Mutating a Nanobody Against a DUF309 Domain-Containing Protein

The target was a DUF309 domain-containing protein from Pseudomonadota.

Target sequence: MTDAEFLAALESARLSPAEFGHRAHLRAAWLYLSGRPFLEACIAMRDSLQRFAASIGKAGLYHETITLAFMSLVAEQMARHPGADWQTLLRLEPELCERDLLSRYYSPERLQDAAARHVLLLNPRAAQEGKEAAST

Starting nanobody sequence: QVQLQESGGGLVQAGGSLRLSCAASGSSISPYVMGWYRQAPGKQRELVAHSFRNGRTNYADSVKGRFTISRDNAKNTVYLQMNSLKPEDTAVYYCNAQRLLGTGLLETYWGQGTQVTVSS

In silico complex, binder last:
Amino acid sequence: MTDAEFLAALESARLSPAEFGHRAHLRAAWLYLSGRPFLEACIAMRDSLQRFAASIGKAGLYHETITLAFMSLVAEQMARHPGADWQTLLRLEPELCERDLLSRYYSPERLQDAAARHVLLLNPRAAQEGKEAAST
Amino acid sequence: QVQLQESGGGLVQAGGSLRLSCAASGSSISPYVMGWYRQAPGKQRELVAHSFRNGRTNYADSVKGRFTISRDNAKNTVYLQMNSLKPEDTAVYYCNAQRLLGTGLLETYWGQGTQVTVSS
Repeated sequence: MTDAEFLAALESARLSPAEFGHRAHLRAAWLYLSGRPFLEACIAMRDSLQRFAASIGKAGLYHETITLAFMSLVAEQMARHPGADWQTLLRLEPELCERDLLSRYYSPERLQDAAARHVLLLNPRAAQEGKEAAST
Repeated sequence: QVQLQESGGGLVQAGGSLRLSCAASGSSISPYVMGWYRQAPGKQRELVAHSFRNGRTNYADSVKGRFTISRDNAKNTVYLQMNSLKPEDTAVYYCNAQRLLGTGLLETYWGQGTQVTVSS
């Protein structure tokens, strides 16, 4: 499947779960980031993920913090490897393929915060400072 | 869809031990980060332990050295061995399953909880 065919299938919600695994998610992220500025790529990625989740009867699965974190990680590696396509990028940066990569940045309980599905949550040090400042 | 059912809670004296079980049905637990959380009355639900897919574990500081999480993928079950129990361990204990689908979708499932009461 070409990149154009892949994006068309994703955007029309015709990919099955078997066709849209972790590497396919990274492919989509790379394609959106290659064709537009970061925030526009994030919007496109969110729209496609929400359509995909709805198409499998699981519209509530979308997660803004996870989505934006991975978009940022992919964009960072793209900047370090100009000219690499997504297959080359993943060979050069195999850590992007680790399914538990986000555990370096977010605890599982942080990702369960209801706000995380709708906004990008910042790192826990800001939360610790907020606790001290919010003394009763 | 994963359904989680905890068991093994009860009343125990301080210094005692309990073993909680979390039986899963509907799907295999092998692709999930499994966890135990607890909630005492009037308090927020807090992390106790996680079991990651790669075999790594993580514990809250308050239970390190006393509690052990384990999983048995063949029995589709997660355990929490609780030793040297203290009255402050009194809470409802919840089993949790979490899985990322790709790079932007998160599945989360909770059990109904099991009561653990530690008397002094």

All structures and binding effects described here were computed, not measured.

1. T103V/L106N changed two CDR3 residues of the starting nanobody, the initial working design. Thr103 had touched target His25, Leu26 and Phe70, while Leu106 lay against target His63, Ile66 and Leu111. The predicted verdict was strongly detrimental, and both mutations were discarded. No reliable binding pose emerged. Putting a polar asparagine against nonpolar neighbors may have been costly, but neither mutation was tested alone.

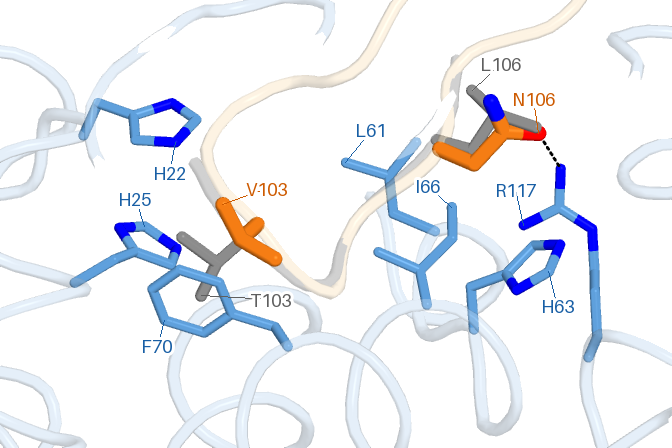
T103V/L106N, with old side chains gray, new ones orange, and target residues, including His25, His63, Ile66 and Phe70, blue. The close-ups each come from a single predicted structure, whose polar contacts are dashed; a bond that most other predictions lack is treated as absent in the text.

2. G102S added a side chain to a CDR3 glycine that grazed target His22 and His25. In predicted binding, the advantage went to the working design. Serine made only glancing contacts; binder Leu105 gained target Leu49, and binder Thr103 lost target Leu26. The loop may have needed glycine's backbone freedom.

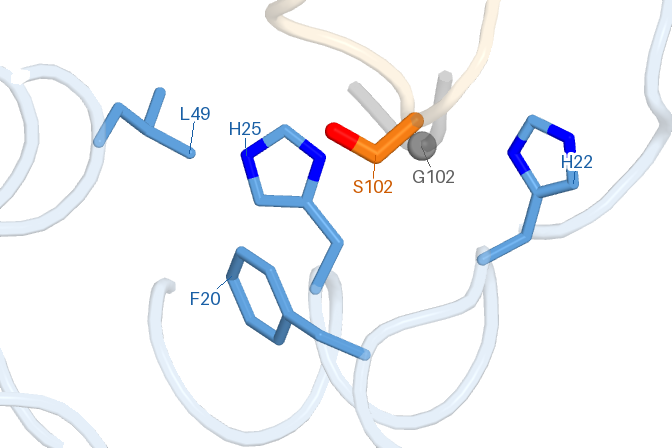
G102S beside target Phe20, His22 and His25.

3. N54G/T103M altered CDR2 Asn54, which brushed target Asp100, and Thr103, whose backbone hydrogen-bonded to target His25. With both in place, the binder was predicted to match the working design, and neither was kept. Gly54 made no lasting contact. Met103 lost the hydrogen bond but lay against target Phe70, Leu101 and Leu102, perhaps an even trade.

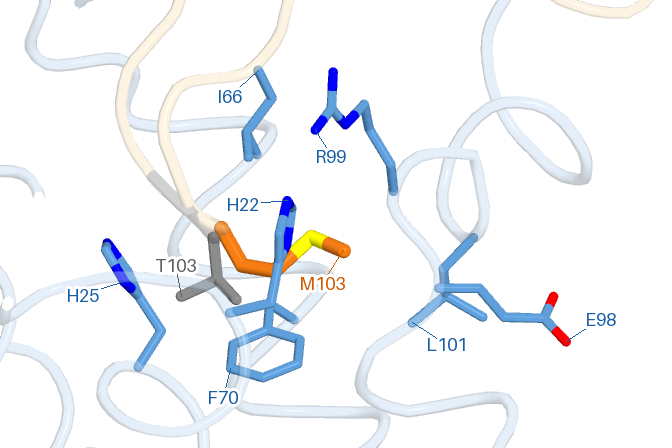
T103M near target His25, Phe70 and Leu101.

4. T103F/L105F replaced Thr103, beside target His25 and Phe70, and CDR3 Leu105, which touched target Phe52, Ala53, Leu61 and Tyr62. The pair was expected to leave the binder about equally potent and was dropped. Phe103 reached additional target residues, including Leu96 and Leu101, and Phe105 reached target Phe20 and Leu49. Losses elsewhere, including binder Glu107's salt bridge to target Lys58, may have offset this packing.

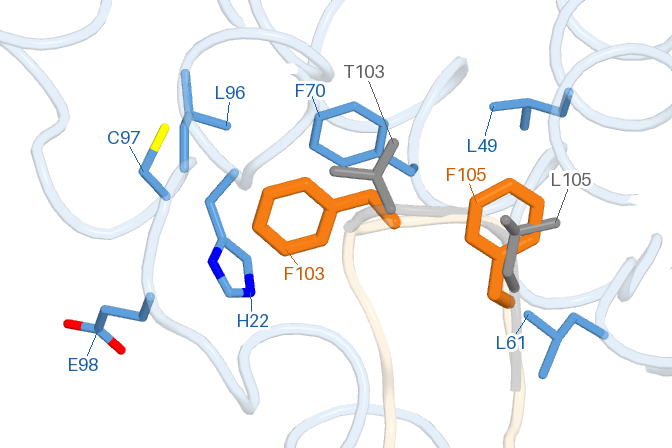
T103F/L105F among target Leu49, Leu61, Phe70 and Leu96.

5. G104E/E107G changed CDR3 Gly104, which shared a backbone hydrogen bond with target His63, and Glu107, the partner of target Lys58. The computed verdict was severely detrimental, and the design was set aside. The nanobody could not be placed with confidence. Crowding by the new glutamate, removal of the salt bridge, or both could have been responsible.

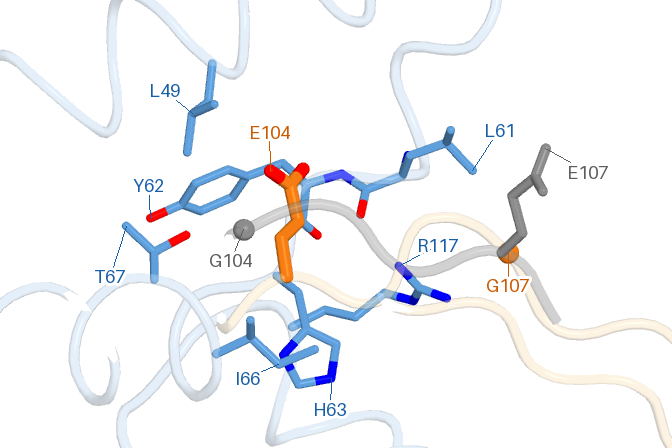
G104E/E107G laid onto the earlier design's pose, near target Leu61, His63 and Ile66.

6. R53Y/Q98Y replaced CDR2 Arg53, salt-bridged to target Asp100 but close to like-charged target Arg99, and CDR3 Gln98, hydrogen-bonded to target Pro108's backbone. Against the working design, the prediction was a tie, so neither was adopted. Tyr53 hydrogen-bonded to target Asp100's backbone, and Tyr98 rested on target Pro108 and Gln112. Binder Thr108 and Trp110 lost that glutamine, suggesting that contacts were merely redistributed.

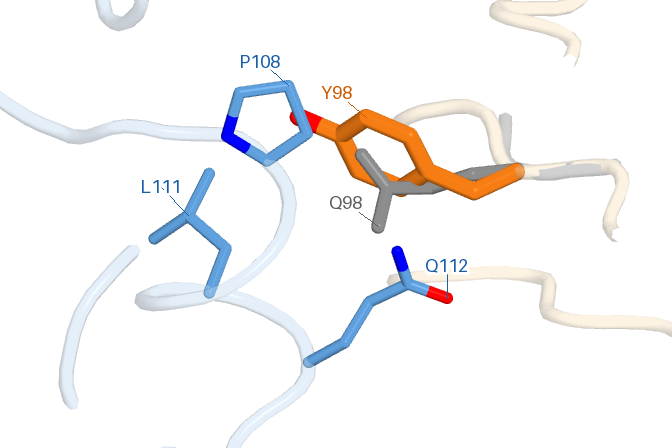
Q98Y beside target Pro108, Leu111 and Gln112.

7. T103E/E107F mutated Thr103, next to target His25, Leu26 and Phe70, and Glu107, next to target Lys58 and Leu61. With these in place, the modelled binder fell far below the working design. Glu103 retained only target Phe70, and Phe107 only target Leu61. A charge beside an aromatic ring and a lost salt bridge were both plausible costs.

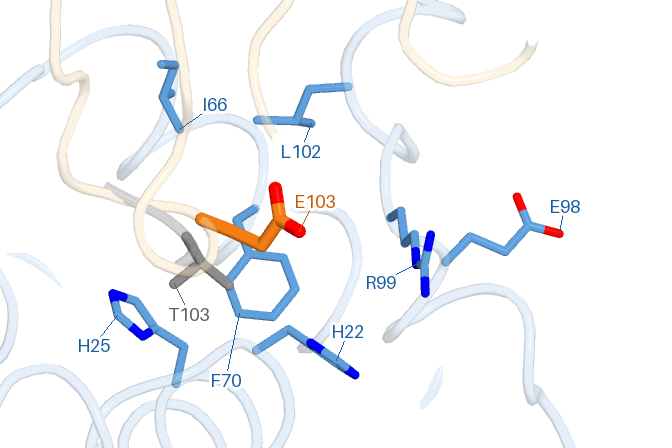
T103E near target His22, His25 and Phe70.

8. T103I/L106S replaced Thr103, against target His25 and Phe70, and Leu106, against target Ile66 and Leu111. The pair was predicted to render the binder much less potent and was rejected. Both positions kept their backbone hydrogen bonds, but Ser106 lost target Ile66 and Leu111, and Ile103 packed only against target Phe70. Backbone bonds apparently could not make up for lost packing.

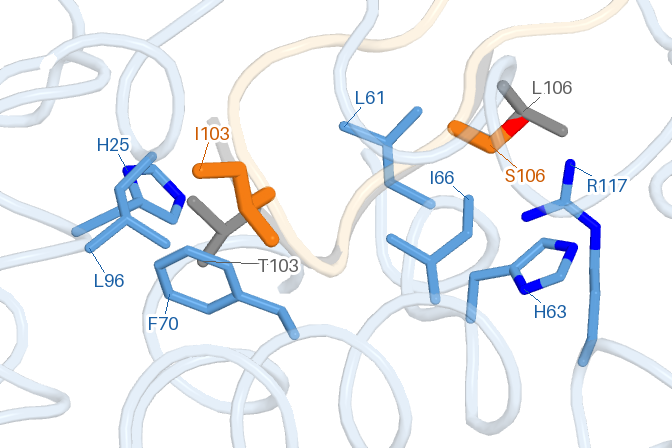
T103I/L106S among target His25, His63, Ile66 and Phe70.

9. R53E/L106Y reversed the charge facing target Arg99 and Asp100 and enlarged the residue against target Ile66 and Leu111. The predicted effect was inconsequential, leaving the working design unchanged. Glu53 had no stable partner, whereas Tyr106 preserved leucine's contacts and added target Gln112. Either both mutations were tolerated or their effects cancelled.

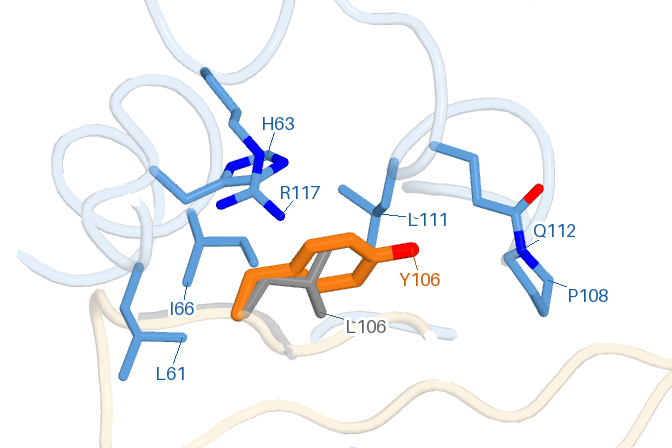
L106Y beside target Ile66, Leu111 and Gln112.

10. H50R/G104H altered CDR2 His50, which rested on target Pro108, and Gly104, backbone-bonded to target His63. The binding prediction heavily favored the working design. No dependable pose was found, so contacts offered no explanation, although histidine may have been too bulky for the glycine's place.

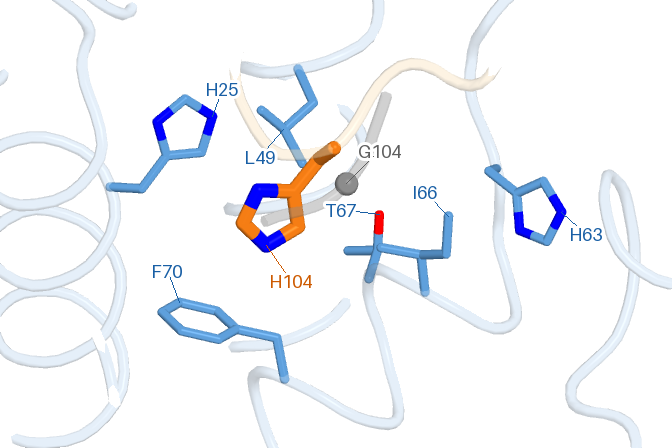
G104H near target His25, His63 and Ile66.

11. G104F changed only the glycine bonded to target His63. With phenylalanine in place, the binder was predicted to greatly underperform the working design. The ring reached target Met45, Leu49, Ile66 and Phe70, among others, but the His63 bond disappeared, as did binder Thr103's bond to target His25. Accommodating a side chain probably displaced the loop's backbone.

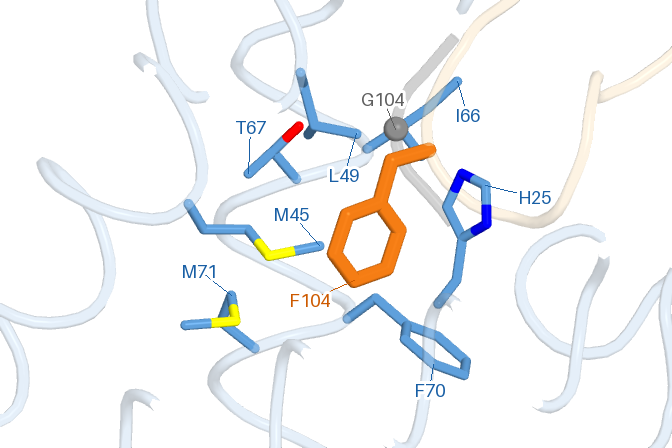
G104F among target Met45, Leu49, Ile66 and Phe70.

12. P31E/T103A replaced CDR1 Pro31, which had no persistent target contact, and Thr103, against target His25, Leu26 and Phe70. The pair was expected to make the binder more potent, and this became the working design. Ala103 kept target Phe70 and shifted its backbone bond to target His22. Glu31 approached target Arg99, which binder Leu100 now packed against and hydrogen-bonded. Charge complementarity and a resettled loop may both have contributed.

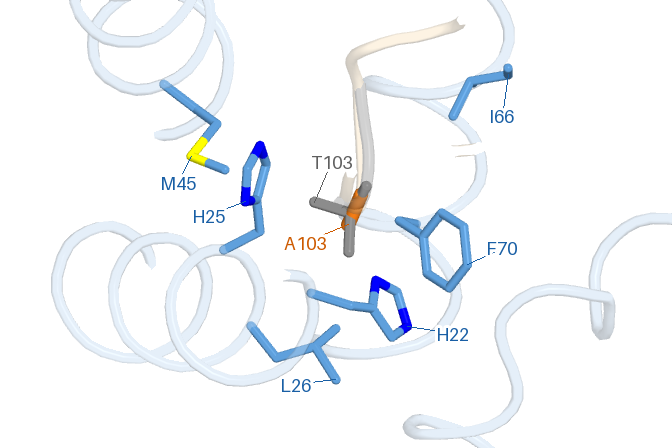
T103A beside target His22, His25 and Phe70.

13. N58S shortened a CDR2 residue that skimmed target Thr136. The computed verdict was neutral, and asparagine stayed. Serine made no lasting contact, and binder Leu100 lost its hydrogen bond to target Arg99. Position 58 was probably too peripheral to matter much.

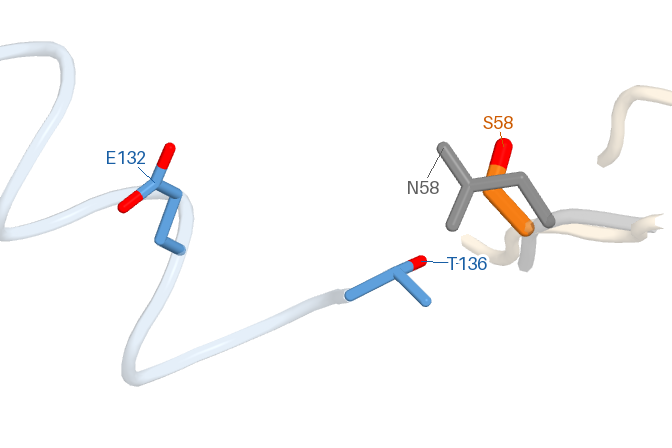
N58S near target Glu132 and Thr136.

14. T108V exchanged a hydroxyl for a methyl in a CDR3 residue that touched target Gln112 and hydrogen-bonded to target Arg117. The predicted advantage went to the variant, which became the working design. Val108 kept the packing without the bond, while binder Gln98 moved its hydrogen bond from target Pro108 to Gln112. Valine may have been easier to bury, though the contacts did not clearly explain the gain.

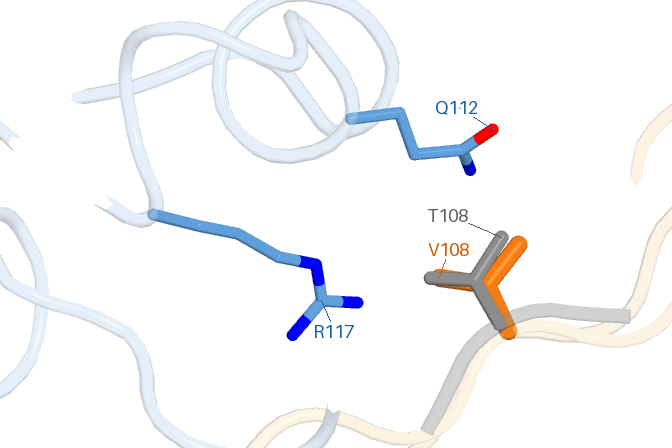
T108V beside target Gln112 and Arg117.

15. V33I/Q98M changed CDR1 Val33, against target Pro108, and Gln98, which touched that proline and hydrogen-bonded to target Gln112. With both in place, the modelled binder outperformed the working design and replaced it. Ile33 added target Asp100, and Met98 gave up the hydrogen bond but reached target Leu111. Fuller nonpolar packing probably helped, although neither mutation could be credited alone.

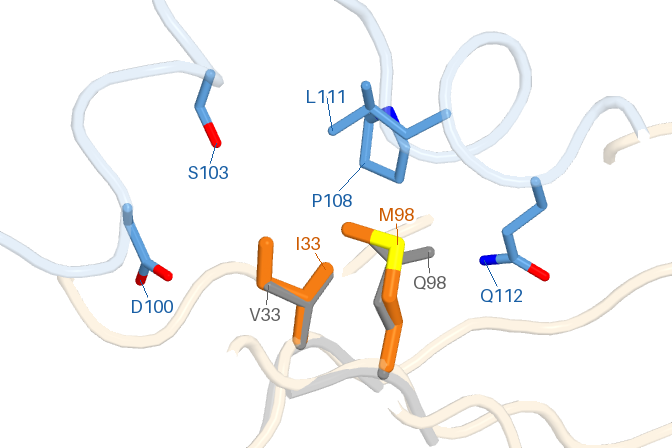
V33I/Q98M around target Asp100, Pro108 and Leu111.

16. Y59I/G104I mutated CDR2 Tyr59, which had no regular target partner, and Gly104, bonded to target His63. The binder was predicted to become far less potent, and both mutations were discarded. Ile59 stayed out of contact. Ile104 met target Leu49, Ile66 and Phe70, but the backbone bonds to target His63 and His22 were lost, again suggesting a displaced loop.

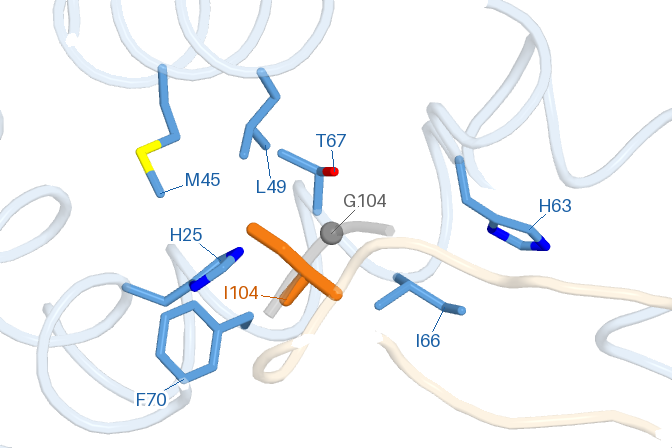
G104I among target Leu49, His63, Ile66 and Phe70.

17. L106F replaced the leucine against target His63, Ile66 and Leu111. The predicted verdict was detrimental, so leucine remained. Phe106 kept every contact and added target Gln112, but binder Ile33 lost target Pro108. Because tyrosine had been tolerated in design 9, size alone was an unlikely cause; the ring may have competed for room with the newer binder Met98.

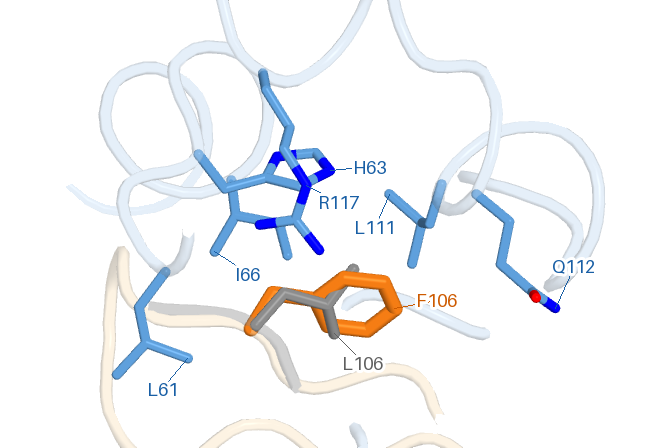
L106F beside target Ile66, Leu111 and Gln112.

18. E31L/A103I changed Glu31, by now salt-bridged to target Arg99, and Ala103, which contacted target His22 and Phe70. In computed binding, the working design held a large advantage. Leu31 could not form the salt bridge, and Ile103 moved its backbone bond to target His25. Either change could have accounted for the decline.

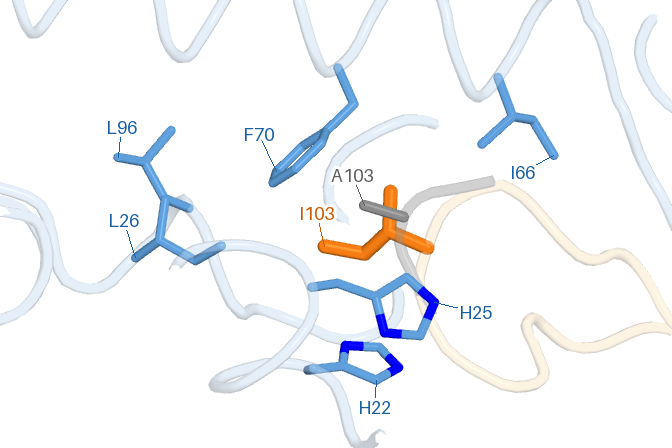
A103I near target His22, His25 and Phe70.

The best design overall was design 15, which carried P31E/V33I/Q98M/T103A/T108V. Its interface was modelled with confidence, and it was predicted to bind far better than the starting nanobody.

Final sequence: QVQLQESGGGLVQAGGSLRLSCAASGSSISEYIMGWYRQAPGKQRELVAHSFRNGRTNYADSVKGRFTISRDNAKNTVYLQMNSLKPEDTAVYYCNAMRLLGAGLLEVYWGQGTQVTVSS

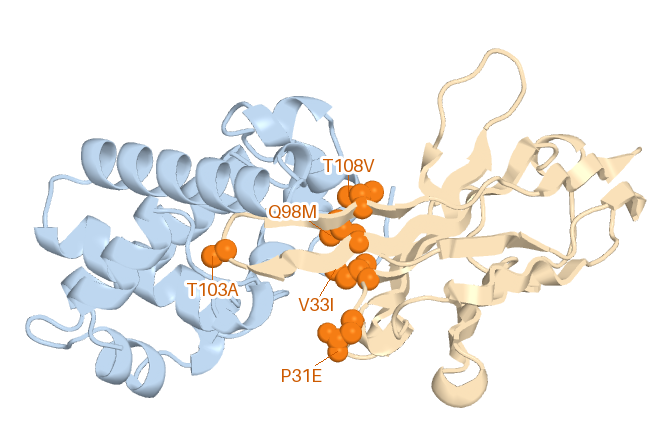
The final complex, with the target pale blue, the binder pale orange, and side chains that differ from the start as orange spheres.

The predictions favored an interface carried mainly by CDR3. Binder Gly104 and Leu106 bonded to the backbone of target His63 and Leu61, while binder leucines 100, 105 and 106 covered nonpolar surface. Binder Ile33, Met98 and Val108 supplied hydrophobic side chains around target Pro108, Leu111 and Gln112. Binder Glu31, Arg53 and Glu107 offered opposite charges to target Arg99, Asp100 and Lys58, respectively. A small alanine at binder position 103 was favored together with Glu31, although methionine and phenylalanine were tolerated there in other pairs.

The predictions most consistently disfavored replacing binder Gly104, even when doing so added contacts. Serine at binder position 102 and phenylalanine at 106 were each unfavorable alone. Small polar residues at 106, valine, isoleucine or glutamate at 103, and removal of Glu107 also appeared worth avoiding, though that evidence came only from paired mutations.